# Side-chain changes in a nanobody directed at an FMN-binding domain-containing protein

A surface that mixes exposed hydrophobic side chains with loop backbone poses a double problem: a binder has to cover the nonpolar groups while leaving the nearby polar ones a partner, whether water or protein. The site considered here, on an FMN-binding domain-containing protein, was of this kind, and the binder was a 118-residue nanobody. Nothing was tested at the bench; all structures and effects on binding were computed.

Target sequence: MKKMLFILTFLINVLSFSALKNGIYSVEKKYDGNWSSFVKLTIKDGKIIGAQYDRRNQNGELFSMSQSSFRDVSLEISRNLVNTQNVNSVTGKDAKALSEFKELSNFLINKANNGEVGEFKM

Starting nanobody: QVQLVESGGGLVQAGGSLRLSCAASGSTSSIARMGWYRQAPGKERELVAAINVYVGLTYYADSVKGRFTISRDNAKNTVYLQMNSLKPEDTAVYYCAALDGKTETVYWGQGTQVTVSS

The two are predicted to dock like this:
């Protein structure tokens, strides 16, 4: 009984003060025409250890595979997030892509803060 | 092992301001979140504000939103709580807490008294 009470008290404190839950988080949002934008974040031990930003069509084809300028932007923004860990300080050349990336990444970071691992649609 | 040293508490009149500091030392490389709890006499300890060390996401209890600001100096492993527009109901012992993101251990400071007189 004391072990059960201690474990419950510890879990309550951890849940109310917990770090971002470990896991793979993704979100997609309709962009334009046949394309949807998505972000995937991998979170471990309170850190963003991986990030991917891209757009895909209904067949799952990636926009970055056919558009090299967008690929360069998406890689730059994603690497910048992993290096800085701060979504709102991320910079990039494409203001529209950057704004979209920040919106989707903040959505996922909030999900991670609430312990909601999964795939989401906005 | 992580040690947390708090400072900045004291007596202040209602409407005034205080800034609490919490310096973390020891094996701090795995600390993923830092924050402030408070406990008033006869009440349960409550989370007041928290910040994720790496991503910088902040949390505030509803009772302090717009009046309190948590911030962190990464170079000094120090977290601050700027408390503005203080009210008598803010009177409490304020505890710094740090969460090890790897082990999920929570470390606690000794507490610092904040007293707000009307």
């Amino acid at each position: 009984m004391k072990k059960m009470l201690f474990i419950l008290t510890f879990l309550i404190n951890v849940l109310s003060f917990s770090a971002l839950k470990n896991g793979i988080y993704s979100v997609e949002k309709k962009y334009d025409g046949n394309w949807s934008s998505f972000v995937k974040l991998t979170i471990k031990d309170g850190k963003i250890i991986g990030a991917q930003y891209d757009r895909r069509n209904q067949n799952g084809e990636l926009f970055s595979m056919s558009q090299s300028s967008f690929r360069d932007v998406s890689l730059e923004i994603s690497r910048n997030l992993v290096n800085t860990q701060n979504v709102n300080s991320v910079t990039g050349k494409d203001a529209k892509a950057l704004s979209e990336f920040k919106e989707l990444s903040n959505f996922l970071i909030n999900k991670a803060n609430n312990g909601e691992v999964g795939e989401f649609k906005m | 092992q992580v040690q947390l040293v708090e400072s900045g508490g004291g007596l202040v009149q209602a409407g005034g301001s205080l800034r609490l500091s919490c310096a973390a030392s020891g094996s701090t490389s795995s600390i993923a979140r830092m924050g402030w709890y408070r406990q008033a006499p006869g009440k349960e300890r409550e989370l007041v504000a928290a910040i994720n060390v790496y991503v910088g996401l902040t949390y505030y209890a509803d009772s302090v939103k717009g009046r309190f600001t948590i911030s962190r100096d990464n170079a000094k492993n120090t977290v601050y709580l700027q408390m503005n527009s203080l009210k008598p109901e803010d009177t409490a012992v304020y505890y710094c807490a740090a969460l090890d993101g790897k082990t999920e251990t929570v470390y606690w400071g000794q507490g610092t008294q904040v007293t707000v007189s009307s």

Numbering is sequential along each chain and follows no antibody scheme. In the starting model, target Phe17 lay among binder Arg33, Tyr37, Leu47, Ala50, Ala97, Leu99 and Val106, while CDR2 reached toward target Leu20, Lys47, Ile48, Gln85 and Asn113. Each variant was made from the best design so far, the incumbent, and compared with it.

## Y54W

Binder Tyr54, in CDR2, rested against target Lys47 and Gln85. With tryptophan there, the variant was predicted to perform on par with the incumbent, and the change was not kept. The indole retained those contacts and reached target Gly46, while binder Val55 picked up target Ile109. A broad aromatic face apparently served in either form, with no evident return on the extra surface.

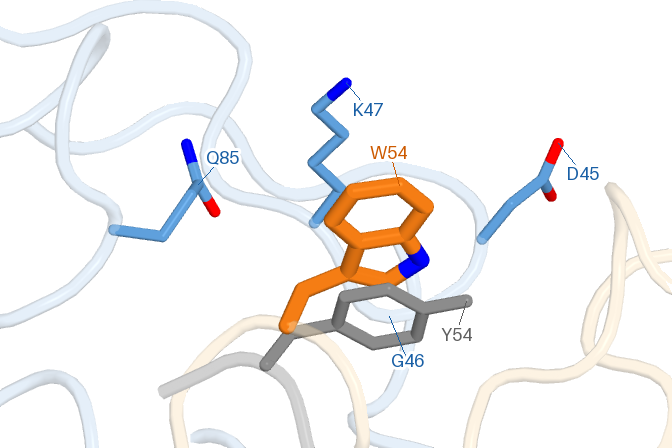
Y54W beside target Asp45, Gly46, Lys47 and Gln85, with the old side chain in gray, the new one in orange and the target's residues in blue. The close-ups each come from a single predicted structure, whose polar contacts are dashed; only those that persist from model to model count as bonds in the text.

## Y54V

The same tyrosine, lying on target Lys47 and Gln85, was replaced by valine. Predicted affinity decreased relative to the incumbent. No reliable binding mode emerged, but a short, branched side chain would plausibly fail to span the surface that the ring had covered.

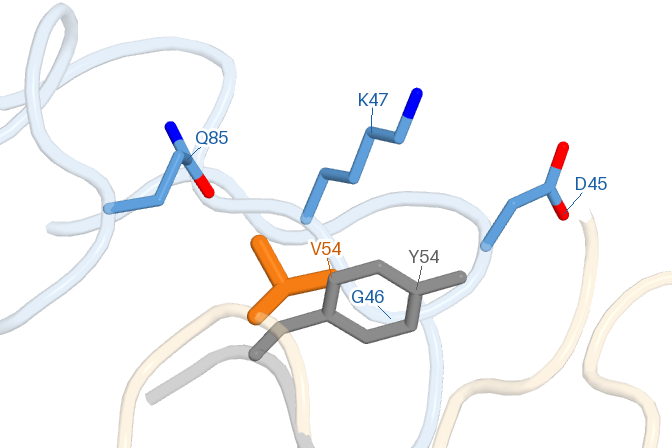
Y54V with target Asp45, Gly46, Lys47 and Gln85.

## L99F

Leu99, in the binder's CDR3, lay against target Phe17, Ser18 and Ala19. Phenylalanine in its place was a computed regression from the incumbent. The complex could not be modelled with confidence; a rigid ring may have been too bulky for a space that leucine already filled.

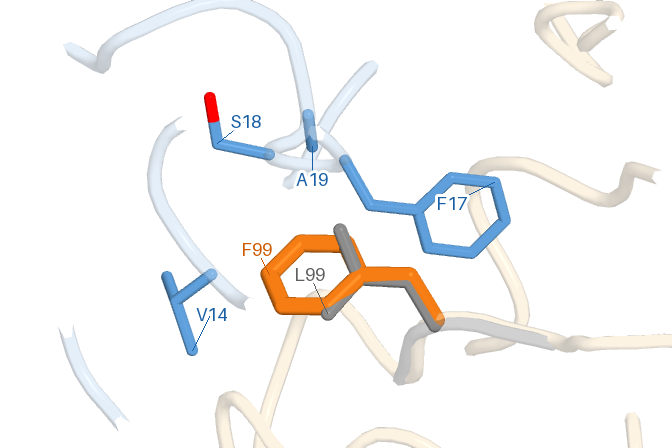
L99F overlaid on the earlier design's pose, with target Val14, Phe17, Ser18 and Ala19.

## G101L

Binder Gly101, also in CDR3, only grazed target Asp45. The leucine variant was predicted to perform worse than the incumbent. Its placement was uncertain, though leucine would both restrict the loop's backbone and bring a nonpolar group close to a carboxylate.

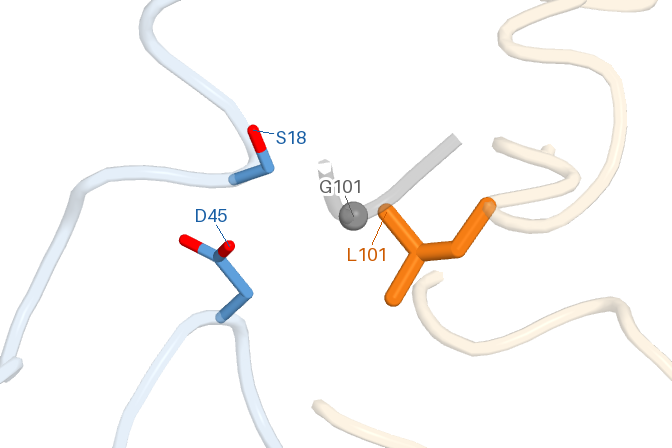
G101L near target Ser18 and Asp45.

## A32S

Ala32, in the binder's CDR1, made marginal contact with target Ala19, Asp45 and Gly46. With serine, modelled affinity fell below that of the incumbent. There was no dependable structure to inspect, and the starting contacts did not explain why one added hydroxyl should matter.

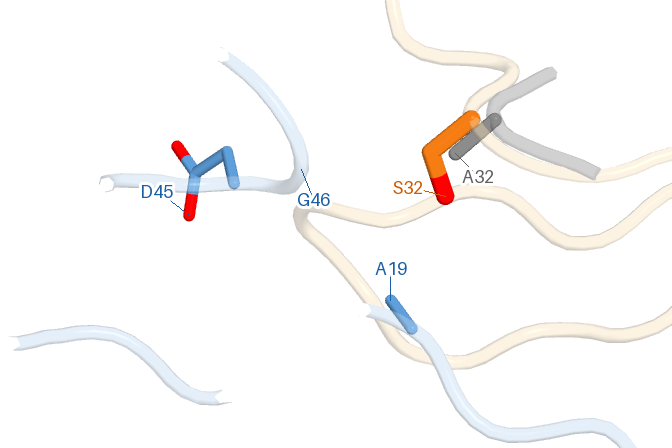
A32S beside target Ala19, Asp45 and Gly46.

## Y54H

Histidine was substituted for binder Tyr54, the ring set against target Lys47 and Gln85. The prediction was a step back from the incumbent. The docking was unresolved, but the comparison with tyrosine and tryptophan suggested that aromaticity alone was insufficient, imidazole being smaller and more polar.

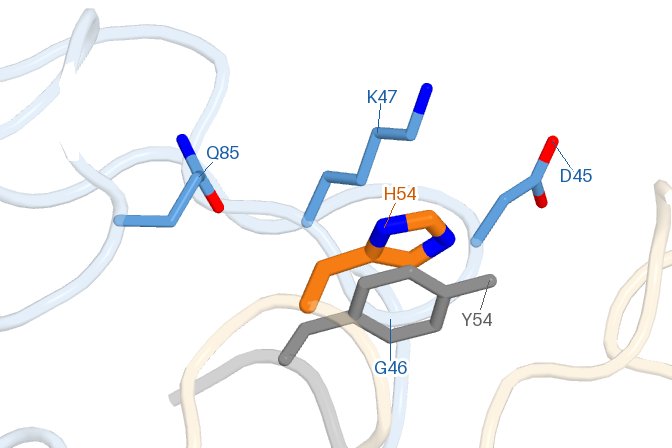
Y54H with target Asp45, Gly46, Lys47 and Gln85.

## V55R

Binder Val55, in CDR2, touched target Leu20 and Ile48. Against the target, the arginine variant was computed to fare worse than the incumbent. No trustworthy arrangement was found. A long, charged side chain was probably ill suited to an aliphatic patch, where it would have to shed water without gaining a countercharge.

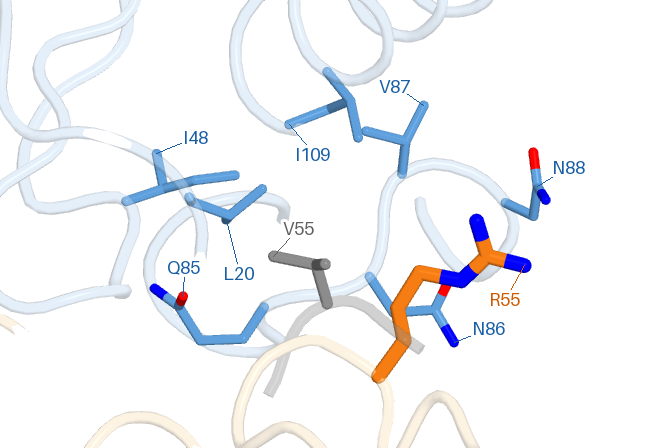
V55R among target Leu20, Ile48, Gln85, Asn86, Val87, Asn88 and Ile109.

## N52M

Asn52, in the binder's CDR2, leaned on target Leu20. Changing it to methionine lowered the predicted affinity relative to the incumbent. The variant had no well-defined binding geometry. Although methionine might seem a natural partner for leucine, the loss of the amide may have mattered more than any added hydrophobic surface.

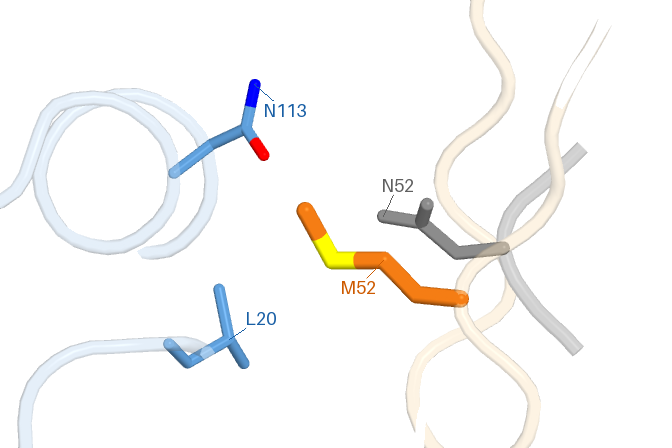
N52M near target Leu20 and Asn113.

## E104L

Binder Glu104, in CDR3, had no persistent contact with the target. Leucine at this position was a predicted regression from the incumbent. The modelled complex was unreliable, and with no original contact to lose, the interface offered no explanation.

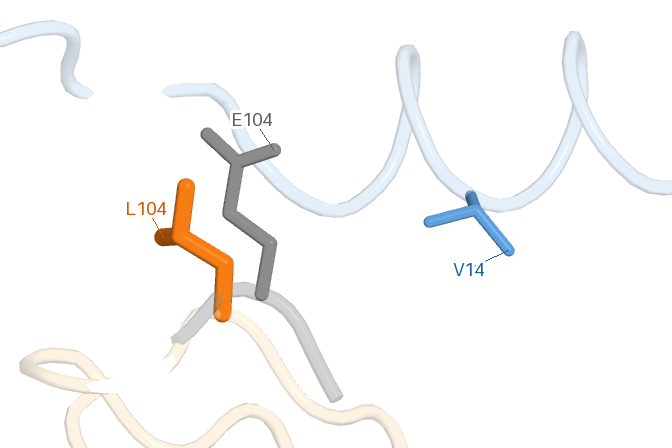
E104L shown with target Val14.

## L57K

Leu57, in the binder's CDR2, lay against target Asn113. The lysine variant was expected to bind less well than the incumbent. Its position on the target remained in doubt. Leucine may have provided a compact nonpolar cover for this helix that a flexible, charged chain could not reproduce.

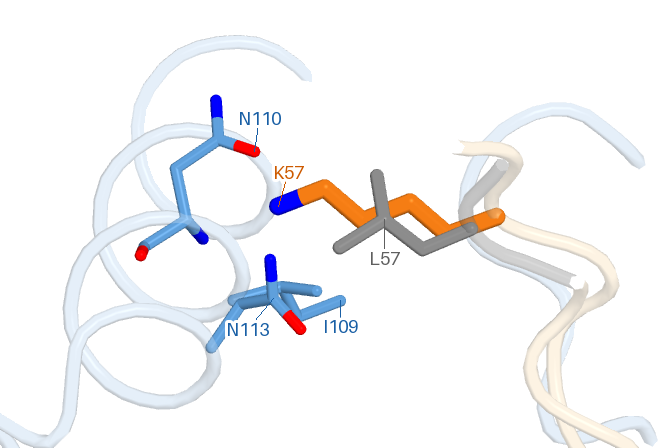
L57K superposed on the earlier design's pose, with target Ile109, Asn110 and Asn113.

## G101H

Binder Gly101, just within reach of target Asp45, was changed to histidine. Computed affinity decreased relative to the incumbent, and no convincing complex resulted. Since a polar ring and a nonpolar leucine had both fared poorly, the position probably depended on glycine's small size or backbone freedom.

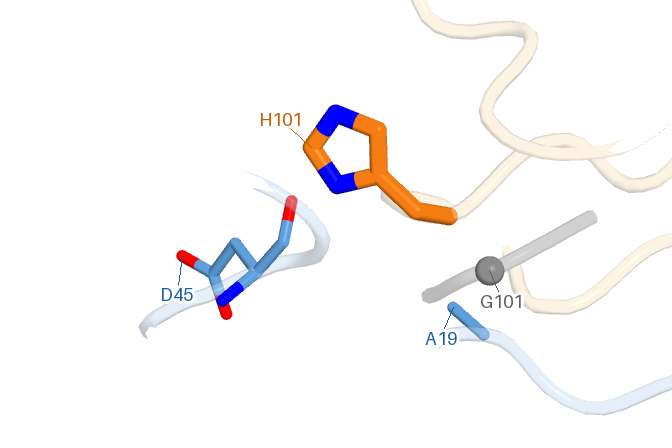
G101H near target Ala19 and Asp45.

## Y54E

Glutamate replaced binder Tyr54 over target Lys47 and Gln85. This was modelled as a setback from the incumbent. A salt bridge to the lysine was chemically conceivable, but no secure binding mode supported it. As with valine and histidine, the likely cost was the loss of a large aromatic surface.

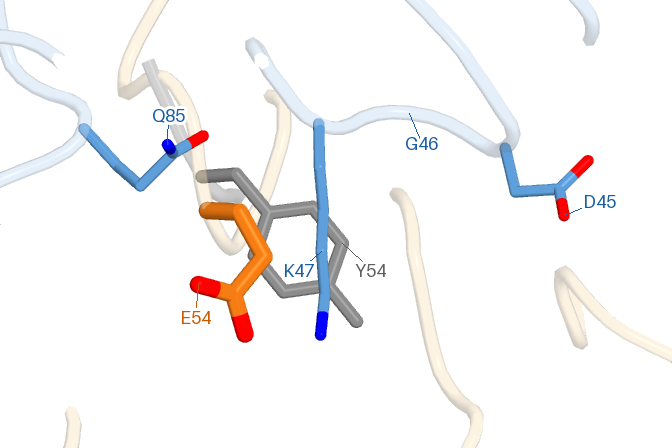
Y54E with target Asp45, Gly46, Lys47 and Gln85.

## G35F

Gly35, at the end of the binder's CDR1, brushed target Phe17. The phenylalanine variant was predicted to perform worse than the incumbent. Its orientation could not be established. Rather than stacking on the target's ring, the new side chain may have taken up the room that ring needed.

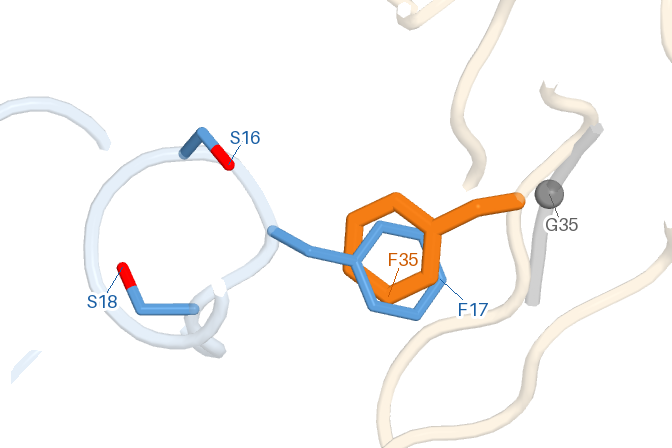
G35F laid over the earlier design's pose, with target Ser16, Phe17 and Ser18.

## A98P

Binder Ala98, at the base of CDR3, made only glancing contact with target Phe17. With proline, expected affinity dropped below that of the incumbent, and the structure of the complex was uncertain. Proline removes a backbone hydrogen-bond donor and could have distorted the segment carrying binder Ala97 and Leu99, both of which met Phe17.

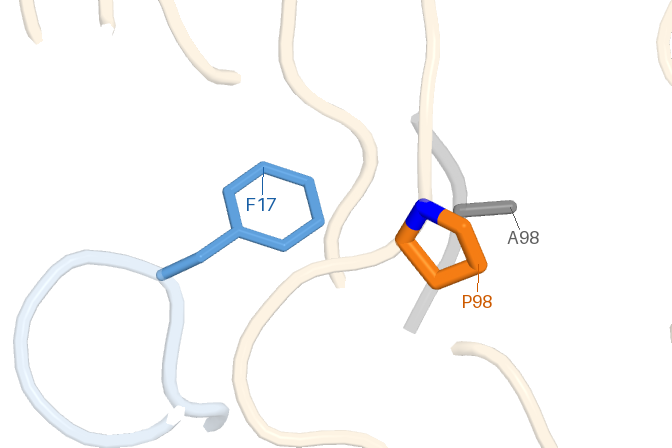
A98P placed on the earlier design's pose, with target Phe17.

## V106L

Val106, in the binder's CDR3, sat against target Phe17. Leucine there was a predicted improvement on the incumbent, and V106L was carried forward. The new residue met the same phenylalanine. With no additional partner to account for the gain, a closer fit from the longer side chain was a plausible but unproven reason.

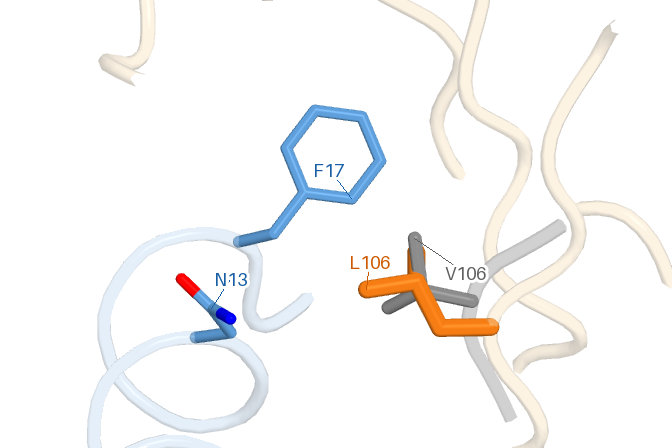
V106L beside target Asn13 and Phe17.

## L99V

In the V106L background, valine replaced binder Leu99, the residue adjoining target Phe17, Ser18 and Ala19. The variant was predicted to perform far worse than the incumbent. It yielded no credible binding mode. Taken with L99F, this suggested a requirement for shape as well as hydrophobicity, with valine too short and phenylalanine too large.

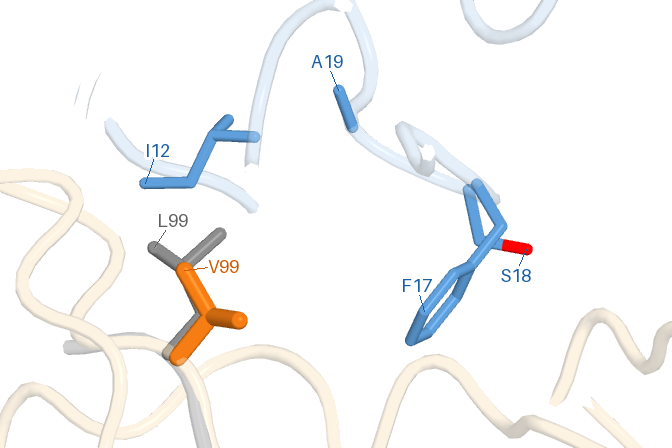
L99V with target Ile12, Phe17, Ser18 and Ala19.

## N52Q

Binder Asn52, which had rested on target Leu20, was lengthened to glutamine. Predicted affinity increased greatly relative to the incumbent, and N52Q was retained alongside V106L.

Gln52 hydrogen-bonded to the backbone of target Ser18 and Leu20 and to target Asn113, while lying against Ala19 and Leu20. Elsewhere, binder Arg45 gained contact with target Phe10, binder Tyr54 with target Gly46, and binder Lys102 with target Asp45. The extra methylene probably brought the amide, which both donates and accepts hydrogen bonds, within reach of the loop backbone. This reading also fitted N52M, since methionine had the length but lacked the amide.

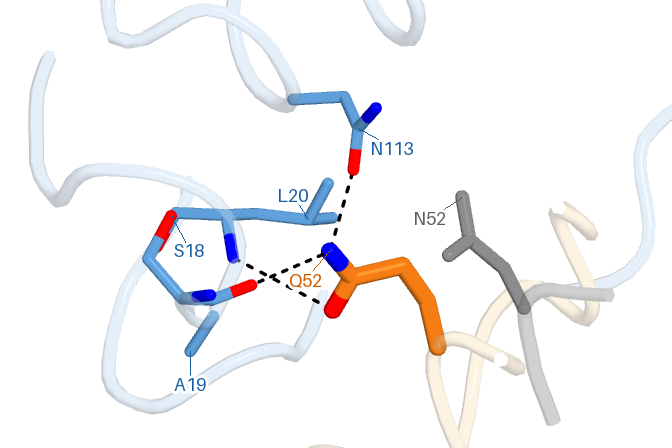
N52Q with target Ser18, Ala19, Leu20 and Asn113.

## L106Q

In the incumbent, binder Leu106 now touched target Val14 as well as Phe17. Glutamine at this position brought essentially no predicted change, and leucine was kept.

Gln106 held on to Phe17 but not Val14, and binder Leu47 gained target Ser16. Binder Tyr37 lost its hydrogen bond to the backbone of target Asn13, while binder Glu44 and Arg45 parted from target Thr9 and Phe10, respectively. These framework contacts thus appeared dispensable. Reach toward Phe17 may have counted for more than strict hydrophobicity, although glutamine and valine were never compared in the same background.

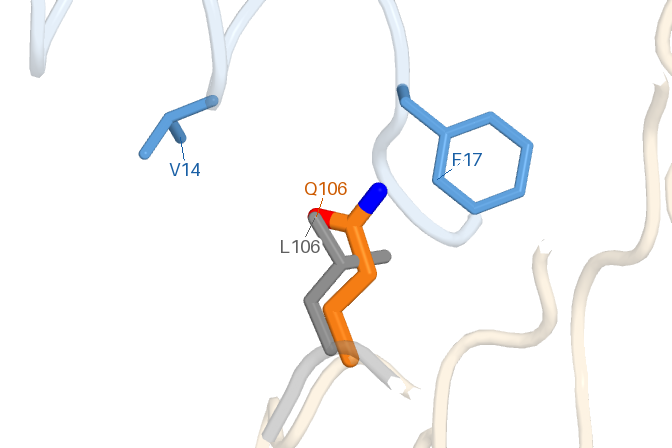
L106Q beside target Val14 and Phe17.

## L57G

Binder Leu57, by then in contact with target Ile109 and Asn113, was changed to glycine. The result was a large predicted regression from the incumbent, and the change was discarded.

Gly57 formed a backbone hydrogen bond to target Asn113, but the side-chain packing was gone. Binder Gln52 also lost its contact with target Ala19 and its hydrogen bond to the Leu20 backbone, and binder Arg45 left target Phe10. Leucine therefore seemed both to cover the helix and to steady CDR2, a role that lysine had apparently been unable to fill either.

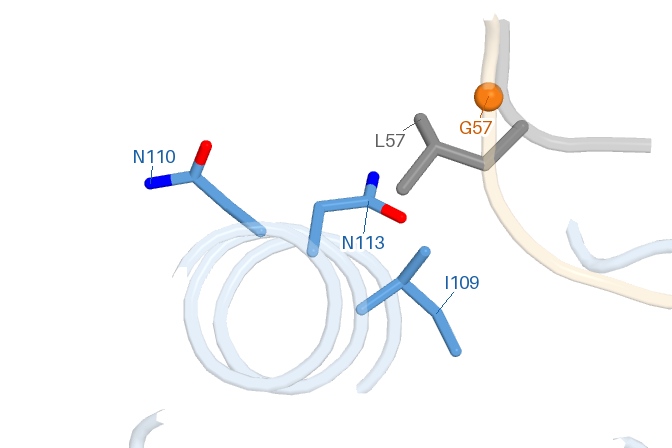
L57G with target Ile109, Asn110 and Asn113.

## The resulting design

The best design overall carried N52Q+V106L. It was predicted to bind far better than the starting nanobody, and its interface was modelled with confidence.

Final nanobody: QVQLVESGGGLVQAGGSLRLSCAASGSTSSIARMGWYRQAPGKERELVAAIQVYVGLTYYADSVKGRFTISRDNAKNTVYLQMNSLKPEDTAVYYCAALDGKTETLYWGQGTQVTVSS

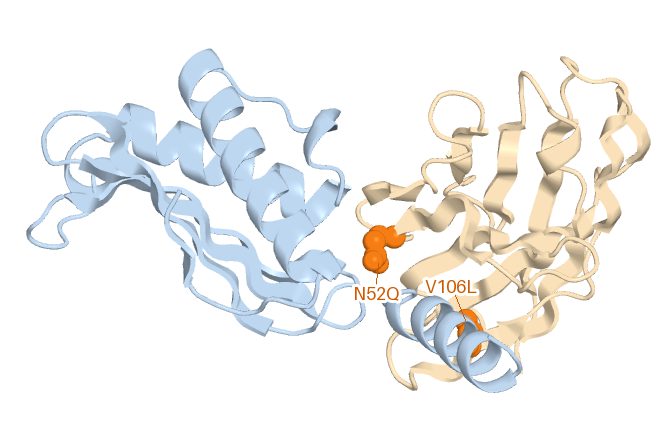
The whole final complex, with the target in pale blue, the binder in pale orange and the side chains that differ from the start as orange spheres.

## What the target asks of a binder

The predictions favored an interface built around target Phe17, enclosed by binder Arg33, Tyr37, Leu47, Ala50, Ala97, Leu99 and Leu106. Position 99 was best served by leucine, with both a larger and a smaller hydrophobe disfavored. At position 106, leucine outperformed valine and glutamine could stand in for leucine, which pointed to a preference for reach.

Beside this pocket, the target backbone from Ser18 to Leu20 offered polar partners. Binder Arg33 bonded to Ser18, and the largest predicted gain came from glutamine at binder position 52, whose amide linked that loop to target Asn113. The rest of CDR2 was best left to packing: tyrosine or tryptophan at 54 over target Lys47 and Gln85, valine at 55 on target Leu20 and Ile48, and leucine at 57 on target Ile109 and Asn113.

The predictions argued against the charged residues tried at binder positions 54, 55 and 57, against smaller side chains at 54, 57 and 99, against bulk in place of Gly35 or Gly101, and against proline at 98. Ala32 and Glu104 were also better left alone, for reasons the contacts did not reveal. On the whole, the models favored keeping the existing packing and slightly extending side chains that already faced the target loop.